Designing a minibinder against the ribonuclease P protein component

The target is the protein component of ribonuclease P from Pseudomonadota, part of the enzyme that trims the 5′ ends of precursor tRNAs.

Its sequence, which may cover just one domain, is: MGTDNSFGKARRLLNAEDYSRVFDGAEARASHKHLLLLARTSTRPGHRLGLVIAKKNIRLAAQRNRIKRVAREVFRVLPDSEPSLDVILLARRGLDQLDNEALSTILRQQWQKLIGHASKLHQATEH

The starting binder, a helical design of 69 residues, is: DDFREVLEIARILPEPFVLSEGEQRQVRELAEEIAHKSFSEMLRLVYQKFKALARARGDTRYEENLANQ

The predicted pose of the binder on its target:
Amino acid sequence: MGTDNSFGKARRLLNAEDYSRVFDGAEARASHKHLLLLARTSTRPGHRLGLVIAKKNIRLAAQRNRIKRVAREVFRVLPDSEPSLDVILLARRGLDQLDNEALSTILRQQWQKLIGHASKLHQATEH
Amino acid sequence: DDFREVLEIARILPEPFVLSEGEQRQVRELAEEIAHKSFSEMLRLVYQKFKALARARGDTRYEENLANQ
């Protein structure tokens, strides 16, 4: 038996349905000049990340690939928390102007805002 | 402005979605109907509208194109 890669996929939104779930029922948002996070709670263990890095906003393929790598790296080391979230990162114009350190810093800040709001909603509705 | 941000989300993906005059009217009418709703409700309704517009054009890949970013 080869190595099972399903664990790696547990951290990612995998298909159109996963993305549509978030767009159809987003519960939390973090807005920044150069990026937007949308989130919906899920019943799966662990947070998942989906990326929307549109060519019309980030013209160079090398920059789109860099942003994806940095976002995935930052996301992978984030601590688990409740509630589990399905999160979409949408790039806005200018995100590619940030170097890796600035990009990582903003992602962590926006993530903290996002999970803080989701955590409060979870506590208020927990029974 | 929450509605402008919702439209940005719906239009960002997939490729630029250039609306016809009739489609622009439909979107403006929707905007008037939902302007007082929460961000989440506006996003859901606008997203569903754009899926319907894509389907009416014969574009069956709108959702897949969104996910393939």
């Amino acid at each position: 038996m080869g190595t099972d890669n399903s664990f790696g996929k547990a951290r990612r939104l995998l298909n159109a349905e996963d993305y549509s779930r978030v767009f159809d029922g987003a519960e939390a948002r973090a807005s920044h000049k150069h990026l937007l996070l949308l989130a919906r709670t899920s019943t799966r263990p662990g947070h998942r990340l989906g990326l929307v890095i549109a060519k019309k906003n980030i013209r160079l393929a090398a920059q789109r690939n860099r942003i994806k790598r940095v976002a995935r790296e930052v996301f992978r080391v984030l601590p688990d928390s409740e509630p589990s979230l399905d999160v979409i990162l949408l790039a806005r114009r200018g995100l590619d102007q940030l170097d890796n350190e600035a990009l990582s810093t903003i992602l962590r800040q926006q993530w903290q805002k996002l999970i803080g709001h989701a955590s409060k909603l979870h506590q208020a509705t927990e029974h | 402005d929450d509605f402008r941000e919702v439209l940005e989300i719906a239009r960002i993906l997939p490729e630029p979605f250039v609306l016809s005059e009739g489609e622009q009217r439909q979107v403006r009418e929707l905007a008037e109907e939902i302007a007082h709703k929460s961000f989440s409700e506006m996003l859901r309704l606008v997203y569903q509208k754009f899926k319907a517009l894509a389907r009416a054009r014969g574009d069956t890949r709108y959702e897949e194109n969104l996910a393939n970013q």

The site spans helices, strands and loops of the target. It offers nonpolar surface at A16, Y19, F23, L36, L38, V52 and L90, positive charges at R29, K55, K56 and R92, and polar partners at S20 and D24. All structures here are computed, and each reported effect rests on a model's assessment of the predicted interface, not on measurement. Each trial modifies the best design so far, called the reference, and is compared with it.

1. Problem: Would P16→W/Q69→L tighten or loosen the grip on the target? Solution: Loosen it, by prediction. Binder position 16 has no lasting contact as proline or tryptophan, and position 69 lies against target V52 as glutamine or leucine. Elsewhere, binder I12 gains contacts with target N57 and L90, but binder E5 loses its salt bridge to target R92. That loss may contribute, though neither substitution can be singled out. The starting design remains the reference.

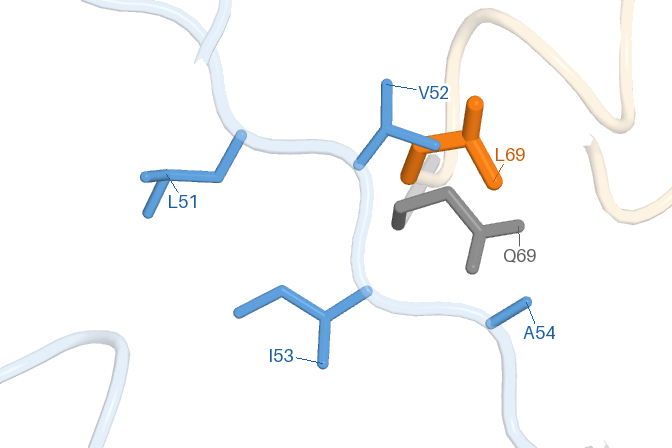
Q69→L is shown with the old side chain in gray, the new one in orange, and target L51, V52, I53 and A54 in blue. These views use one predicted model apiece and draw its polar contacts as dashes; a bond that most other predictions lack is treated as absent in the text.

2. Problem: Is P14→A/Q26→E harmful or helpful? Solution: Helpful, according to the model. Neither binder position steadily touches the target, before or after. Binder I12 now meets target L90 and binder E63 meets target A16, while contacts with target L36 and F23 thin out. Proline lacks the backbone NH that helices use for hydrogen bonding, so removing it may steady helix 1, but the substitutions are not tested separately. Both are carried forward.

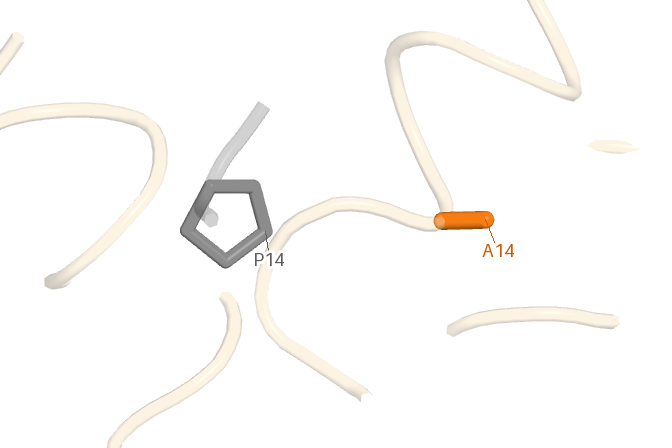
P14→A is shown with the old binder laid onto the new pose and no target residue near enough to draw.

3. Problem: Should the R11→K/F39→L variant bind the target worse than the reference? Solution: Yes, it is predicted to bind worse. The backbone of binder R11 hydrogen-bonds to target K56, whereas K11 holds no steady contact. Binder F39 rests against target R29 and L38, while the smaller leucine reaches only R29. Either loss could account for the result, and the pair is dropped.

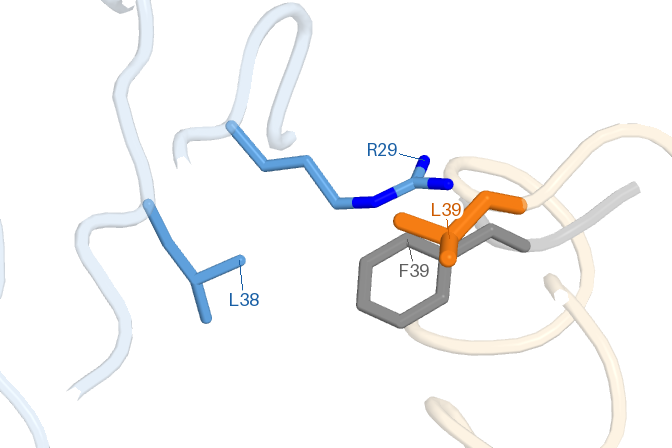
F39→L is shown beside target R29 and L38.

4. Problem: Would the S40→G variant be a stronger or a weaker candidate for binding? Solution: Neither; it is modelled as about equivalent. Binder S40 hydrogen-bonds to the backbone of target A26, and glycine, lacking the hydroxyl, only grazes that residue. The bond seems to add little, perhaps because water can replace it. The reference keeps serine.

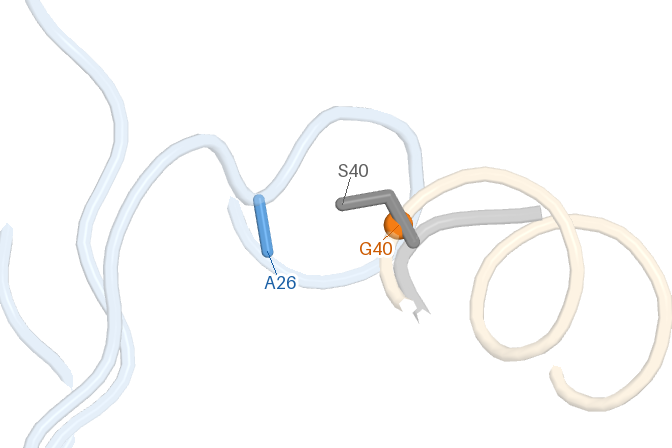
S40→G is shown beside target A26.

5. Problem: Would D2→W/I9→V tighten or loosen the binder's hold? Solution: Loosen it, the model predicts. Binder D2 forms a salt bridge with target R29, which tryptophan can lean on but cannot pair with by charge. Binder I9 sits against target L36, which the shorter valine scarcely reaches. Lost charge pairing and looser packing are both plausible causes, and neither substitution is kept.

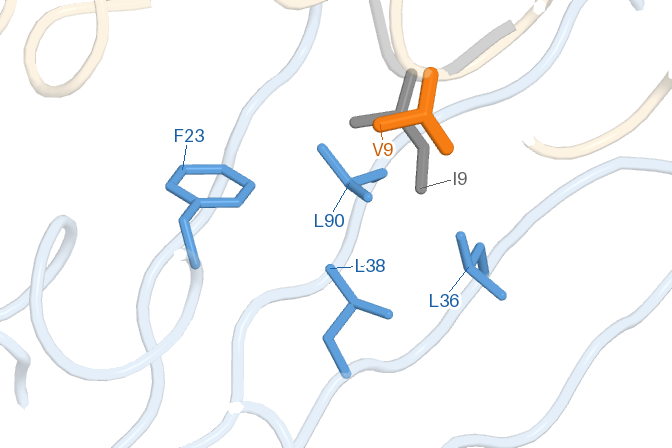
I9→V is shown among target F23, L36, L38 and L90.

6. Problem: Is Y47→K harmful or helpful? Solution: Harmful to predicted binding. Binder Y47 hydrogen-bonds to target S20 and lies across S20, F23 and D24. Lysine trades all this for a salt bridge to target D24, and the binder shifts, losing hydrogen bonds to target K56 and A26. A charge pair apparently cannot replace a ring that supplies both broad contact and a hydroxyl. Tyrosine stays.

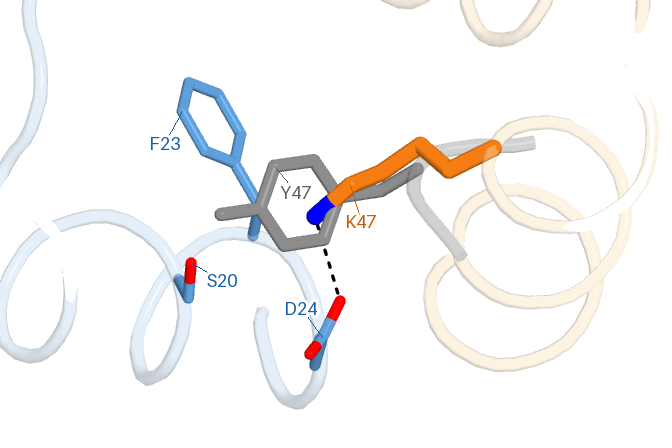
Y47→K is shown with target S20, F23 and D24.

7. Problem: Should we expect the R11→H variant to bind worse than the reference? Solution: No, its predicted binding is about the same. Histidine preserves the backbone hydrogen bond to target K56 and adds further hydrogen bonding and close contact with that lysine. Elsewhere, binder L66 picks up target A16 and Y19, while binder L43 leaves target L38 and binder A67 leaves target Y19. The new contacts bring no clear net benefit, and the reference stands.

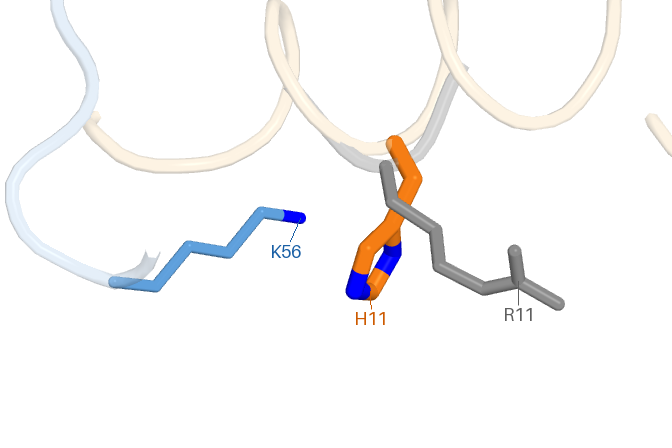
R11→H is shown next to target K56.

8. Problem: Would R11→D make a stronger or a weaker candidate? Solution: Neither; the computed binding is much the same. Aspartate retains the backbone hydrogen bond, lies against target K56 and forms a salt bridge with it. Opposite charges attract, but pairing them also costs favorable interactions with water, which may cancel the gain. As with histidine, the backbone bond survives and the side chain seems to matter little. Arginine is retained.

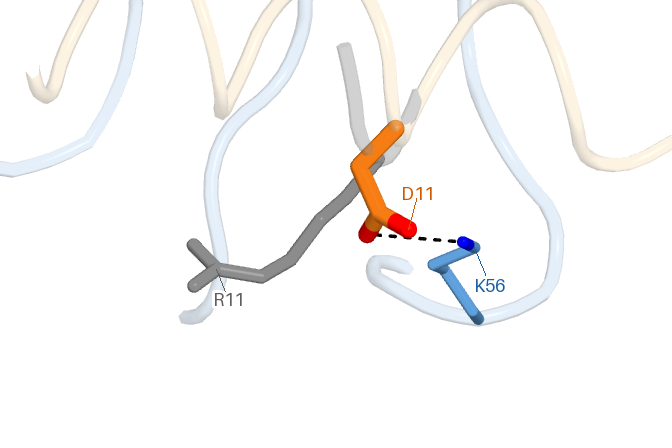
R11→D is shown next to target K56.

9. Problem: Would K37→L tighten or loosen the grip? Solution: Tighten it greatly, by prediction. Binder position 37 lies in a loop, and neither residue there steadily touches the target. Elsewhere, binder I12 gains target V52 and binder L66 gains target A16 and Y19, while binder L43 and A67 lose contacts. The same L66 contacts appear without benefit in trials 7 and 8, so they hardly explain the result. Leucine may stabilize the binder's own fold, but that is an inference. This variant becomes the reference.

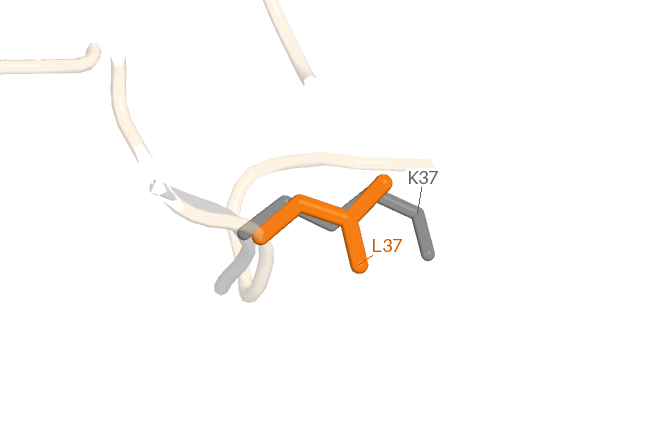
K37→L is shown with no target residue close enough to draw.

10. Problem: Is I12→L/E15→H harmful or helpful? Solution: Very harmful, in the model. Binder I12 touches target V52 and L90; leucine keeps L90 but exchanges V52 for target K56. Binder E15 lies along target A54 and K55 and hydrogen-bonds to the backbone of K55 and K56, whereas histidine merely touches K56. A carboxylate suits the backbone NH groups of this positively charged loop, so its removal is a likely cost, although the changed shape at position 12 may also matter. Both are discarded.

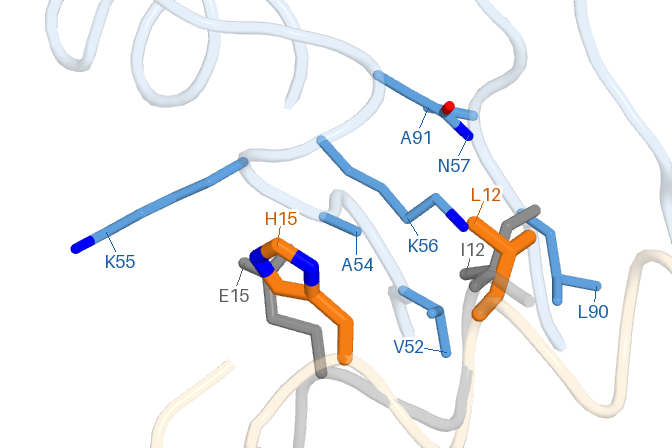
I12→L/E15→H is shown with target V52, L90 and the loop from A54 to N57.

11. Problem: Should the E63→L variant bind worse than the reference? Solution: Yes, it is predicted to bind far worse. Both side chains touch target A16 from helix 4, so the direct contact does not explain the drop. Binder L66, however, loses target A16 and Y19, and binder I12 loses target V52. The substitution may alter how the helices sit on the target, and glutamate stays.

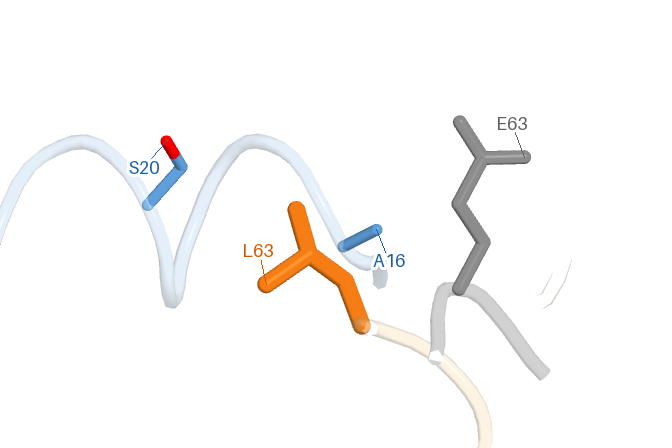
E63→L is shown near target A16 and S20.

12. Problem: Would L13→Y/Y47→I make a stronger or a weaker candidate? Solution: A much weaker one, the prediction says. Binder position 13 meets target F23 with either side chain. Isoleucine at binder position 47 also keeps F23, but loses both contact and hydrogen bonding with target S20. This agrees with trial 6 in suggesting that Y47 matters, though extra bulk at position 13 may share the blame. The reference is unchanged.

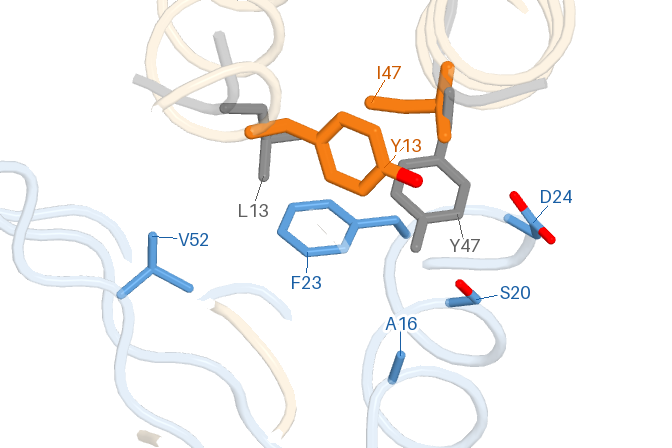
L13→Y/Y47→I is shown with target A16, S20, F23, D24 and V52.

13. Problem: Would R44→K/Y62→W tighten or loosen the hold on the target? Solution: Loosen it sharply, as modelled. Binder position 44 rests against target D24 either way, and tryptophan at binder position 62 loses only a glancing touch with target A16. These small changes explain little. Farther off, binder I9, I12 and L66 lose target L38, V52 and A16 respectively, suggesting a wider disturbance that cannot be assigned to either substitution. Neither is kept.

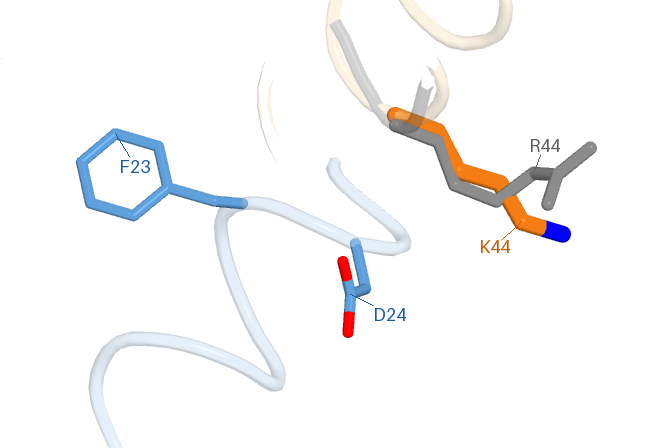
R44→K is shown beside target F23 and D24.

14. Problem: Is I9→Y harmful or helpful? Solution: Strongly harmful to predicted binding. Binder I9 nestles against target L36, L38 and L90, a nonpolar patch on the strands, while tyrosine retains only L90. Along the same helix, binder E5 loses its salt bridge to target R92 and binder E15 loses its hydrogen bond to target K56. The long, rigid ring probably fits the patch poorly and unsettles helix 1. Isoleucine remains.

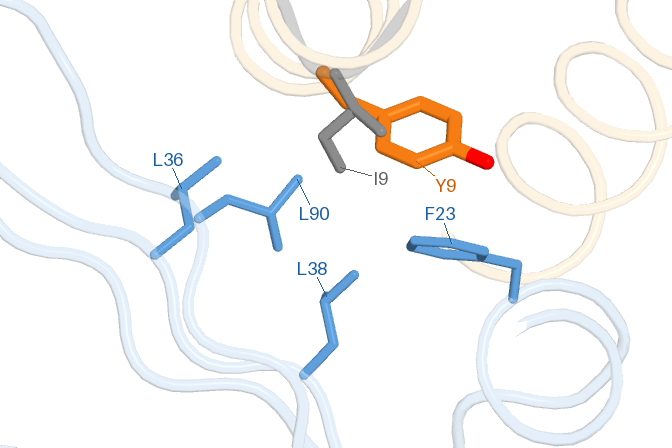
I9→Y is shown among target F23, L36, L38 and L90.

15. Problem: Should the L66→M/Q69→V variant bind worse than the reference? Solution: Yes, far worse, by computation. Binder L66 touches target A16 and Y19, and methionine keeps only Y19. Binder Q69 lies against target L51 and hydrogen-bonds through its backbone to target R72; valine loses that bond and just brushes L51. The binder's C-terminal end seems less well anchored, through either substitution or both, and the pair is set aside.

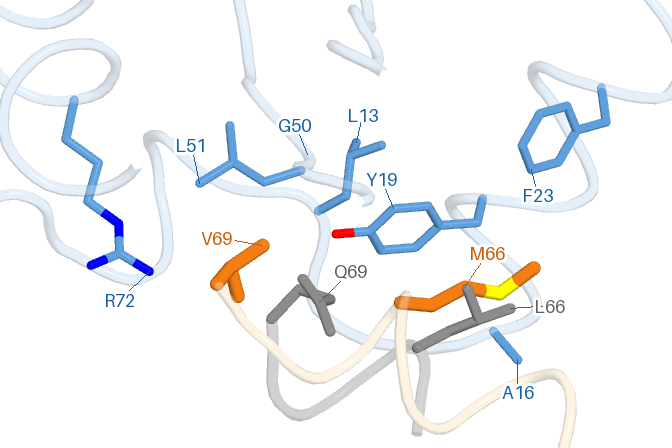
L66→M/Q69→V is shown with target residues including A16, Y19, L51 and R72.

16. Problem: Would Q69→N make a stronger or a weaker candidate? Solution: Weaker, the model suggests. Asparagine, a methylene shorter, gives up target L51 and R72, settles against target Y19, and hydrogen-bonds to it and to the backbone of target L13. Binder N68 gains a backbone hydrogen bond to target L51. Meanwhile, binder I12, E15 and L66 lose their links to target V52, K56 and A16 respectively, so the new local bonds may come at the expense of the wider fit. Glutamine is retained.

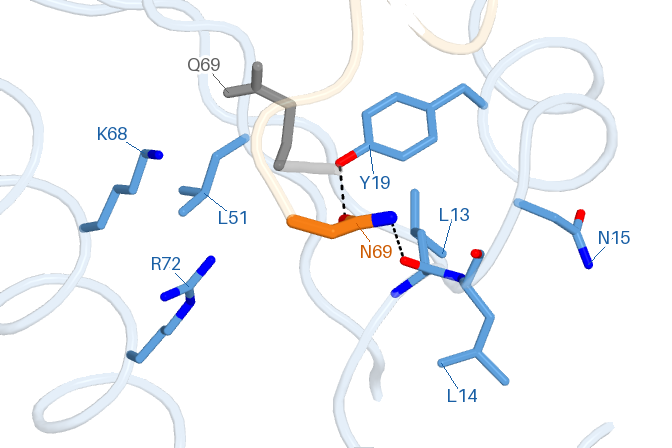
Q69→N is shown with target residues including L13, Y19, L51 and R72.

The best design is that of trial 9, which carries P14→A/Q26→E/K37→L and is predicted to bind far better than the start.

Its sequence is: DDFREVLEIARILAEPFVLSEGEQREVRELAEEIAHLSFSEMLRLVYQKFKALARARGDTRYEENLANQ

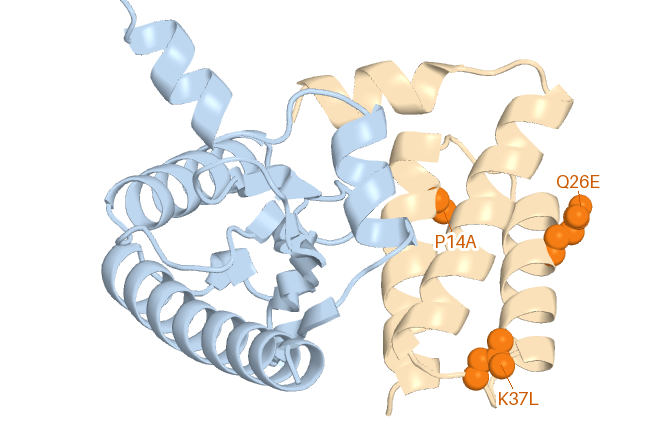
The whole final complex is shown with the target in pale blue, the binder in pale orange, and the side chains that differ from the start as orange spheres.

What, then, does this target want from a binder? On helix 1, the predictions favor branched nonpolar side chains: binder I9 against target L36, L38 and L90, binder I12 against target V52 and L90, and binder L13 against target F23. Acidic residues flank them, with binder D2, E5 and E8 pairing with target R29 or R92, and binder E15 holding the backbone of the target's K55–K56 loop.

On helix 3, they favor tyrosine at binder position 47, spanning target S20 and F23, accompanied by nonpolar binder F39 and L43 and by binder R44, Q48 and K51 around target D24. Toward the binder's C-terminus, they favor E63, L66 and Q69. The evidence is clearest for binder I9, Y47, E63 and Q69, each changed alone, while binder positions 11 and 40 tolerate the single substitutions tried.

The predictions argue against a bulky ring at position 9, losing the tyrosine at 47, leucine at 63 and shortening the side chain at 69. They also caution against trusting a new salt bridge or hydrogen bond to help by itself. The predicted gains come from positions with no steady target contact, so the favored course is to preserve the interface side chains and refine the scaffold that presents them.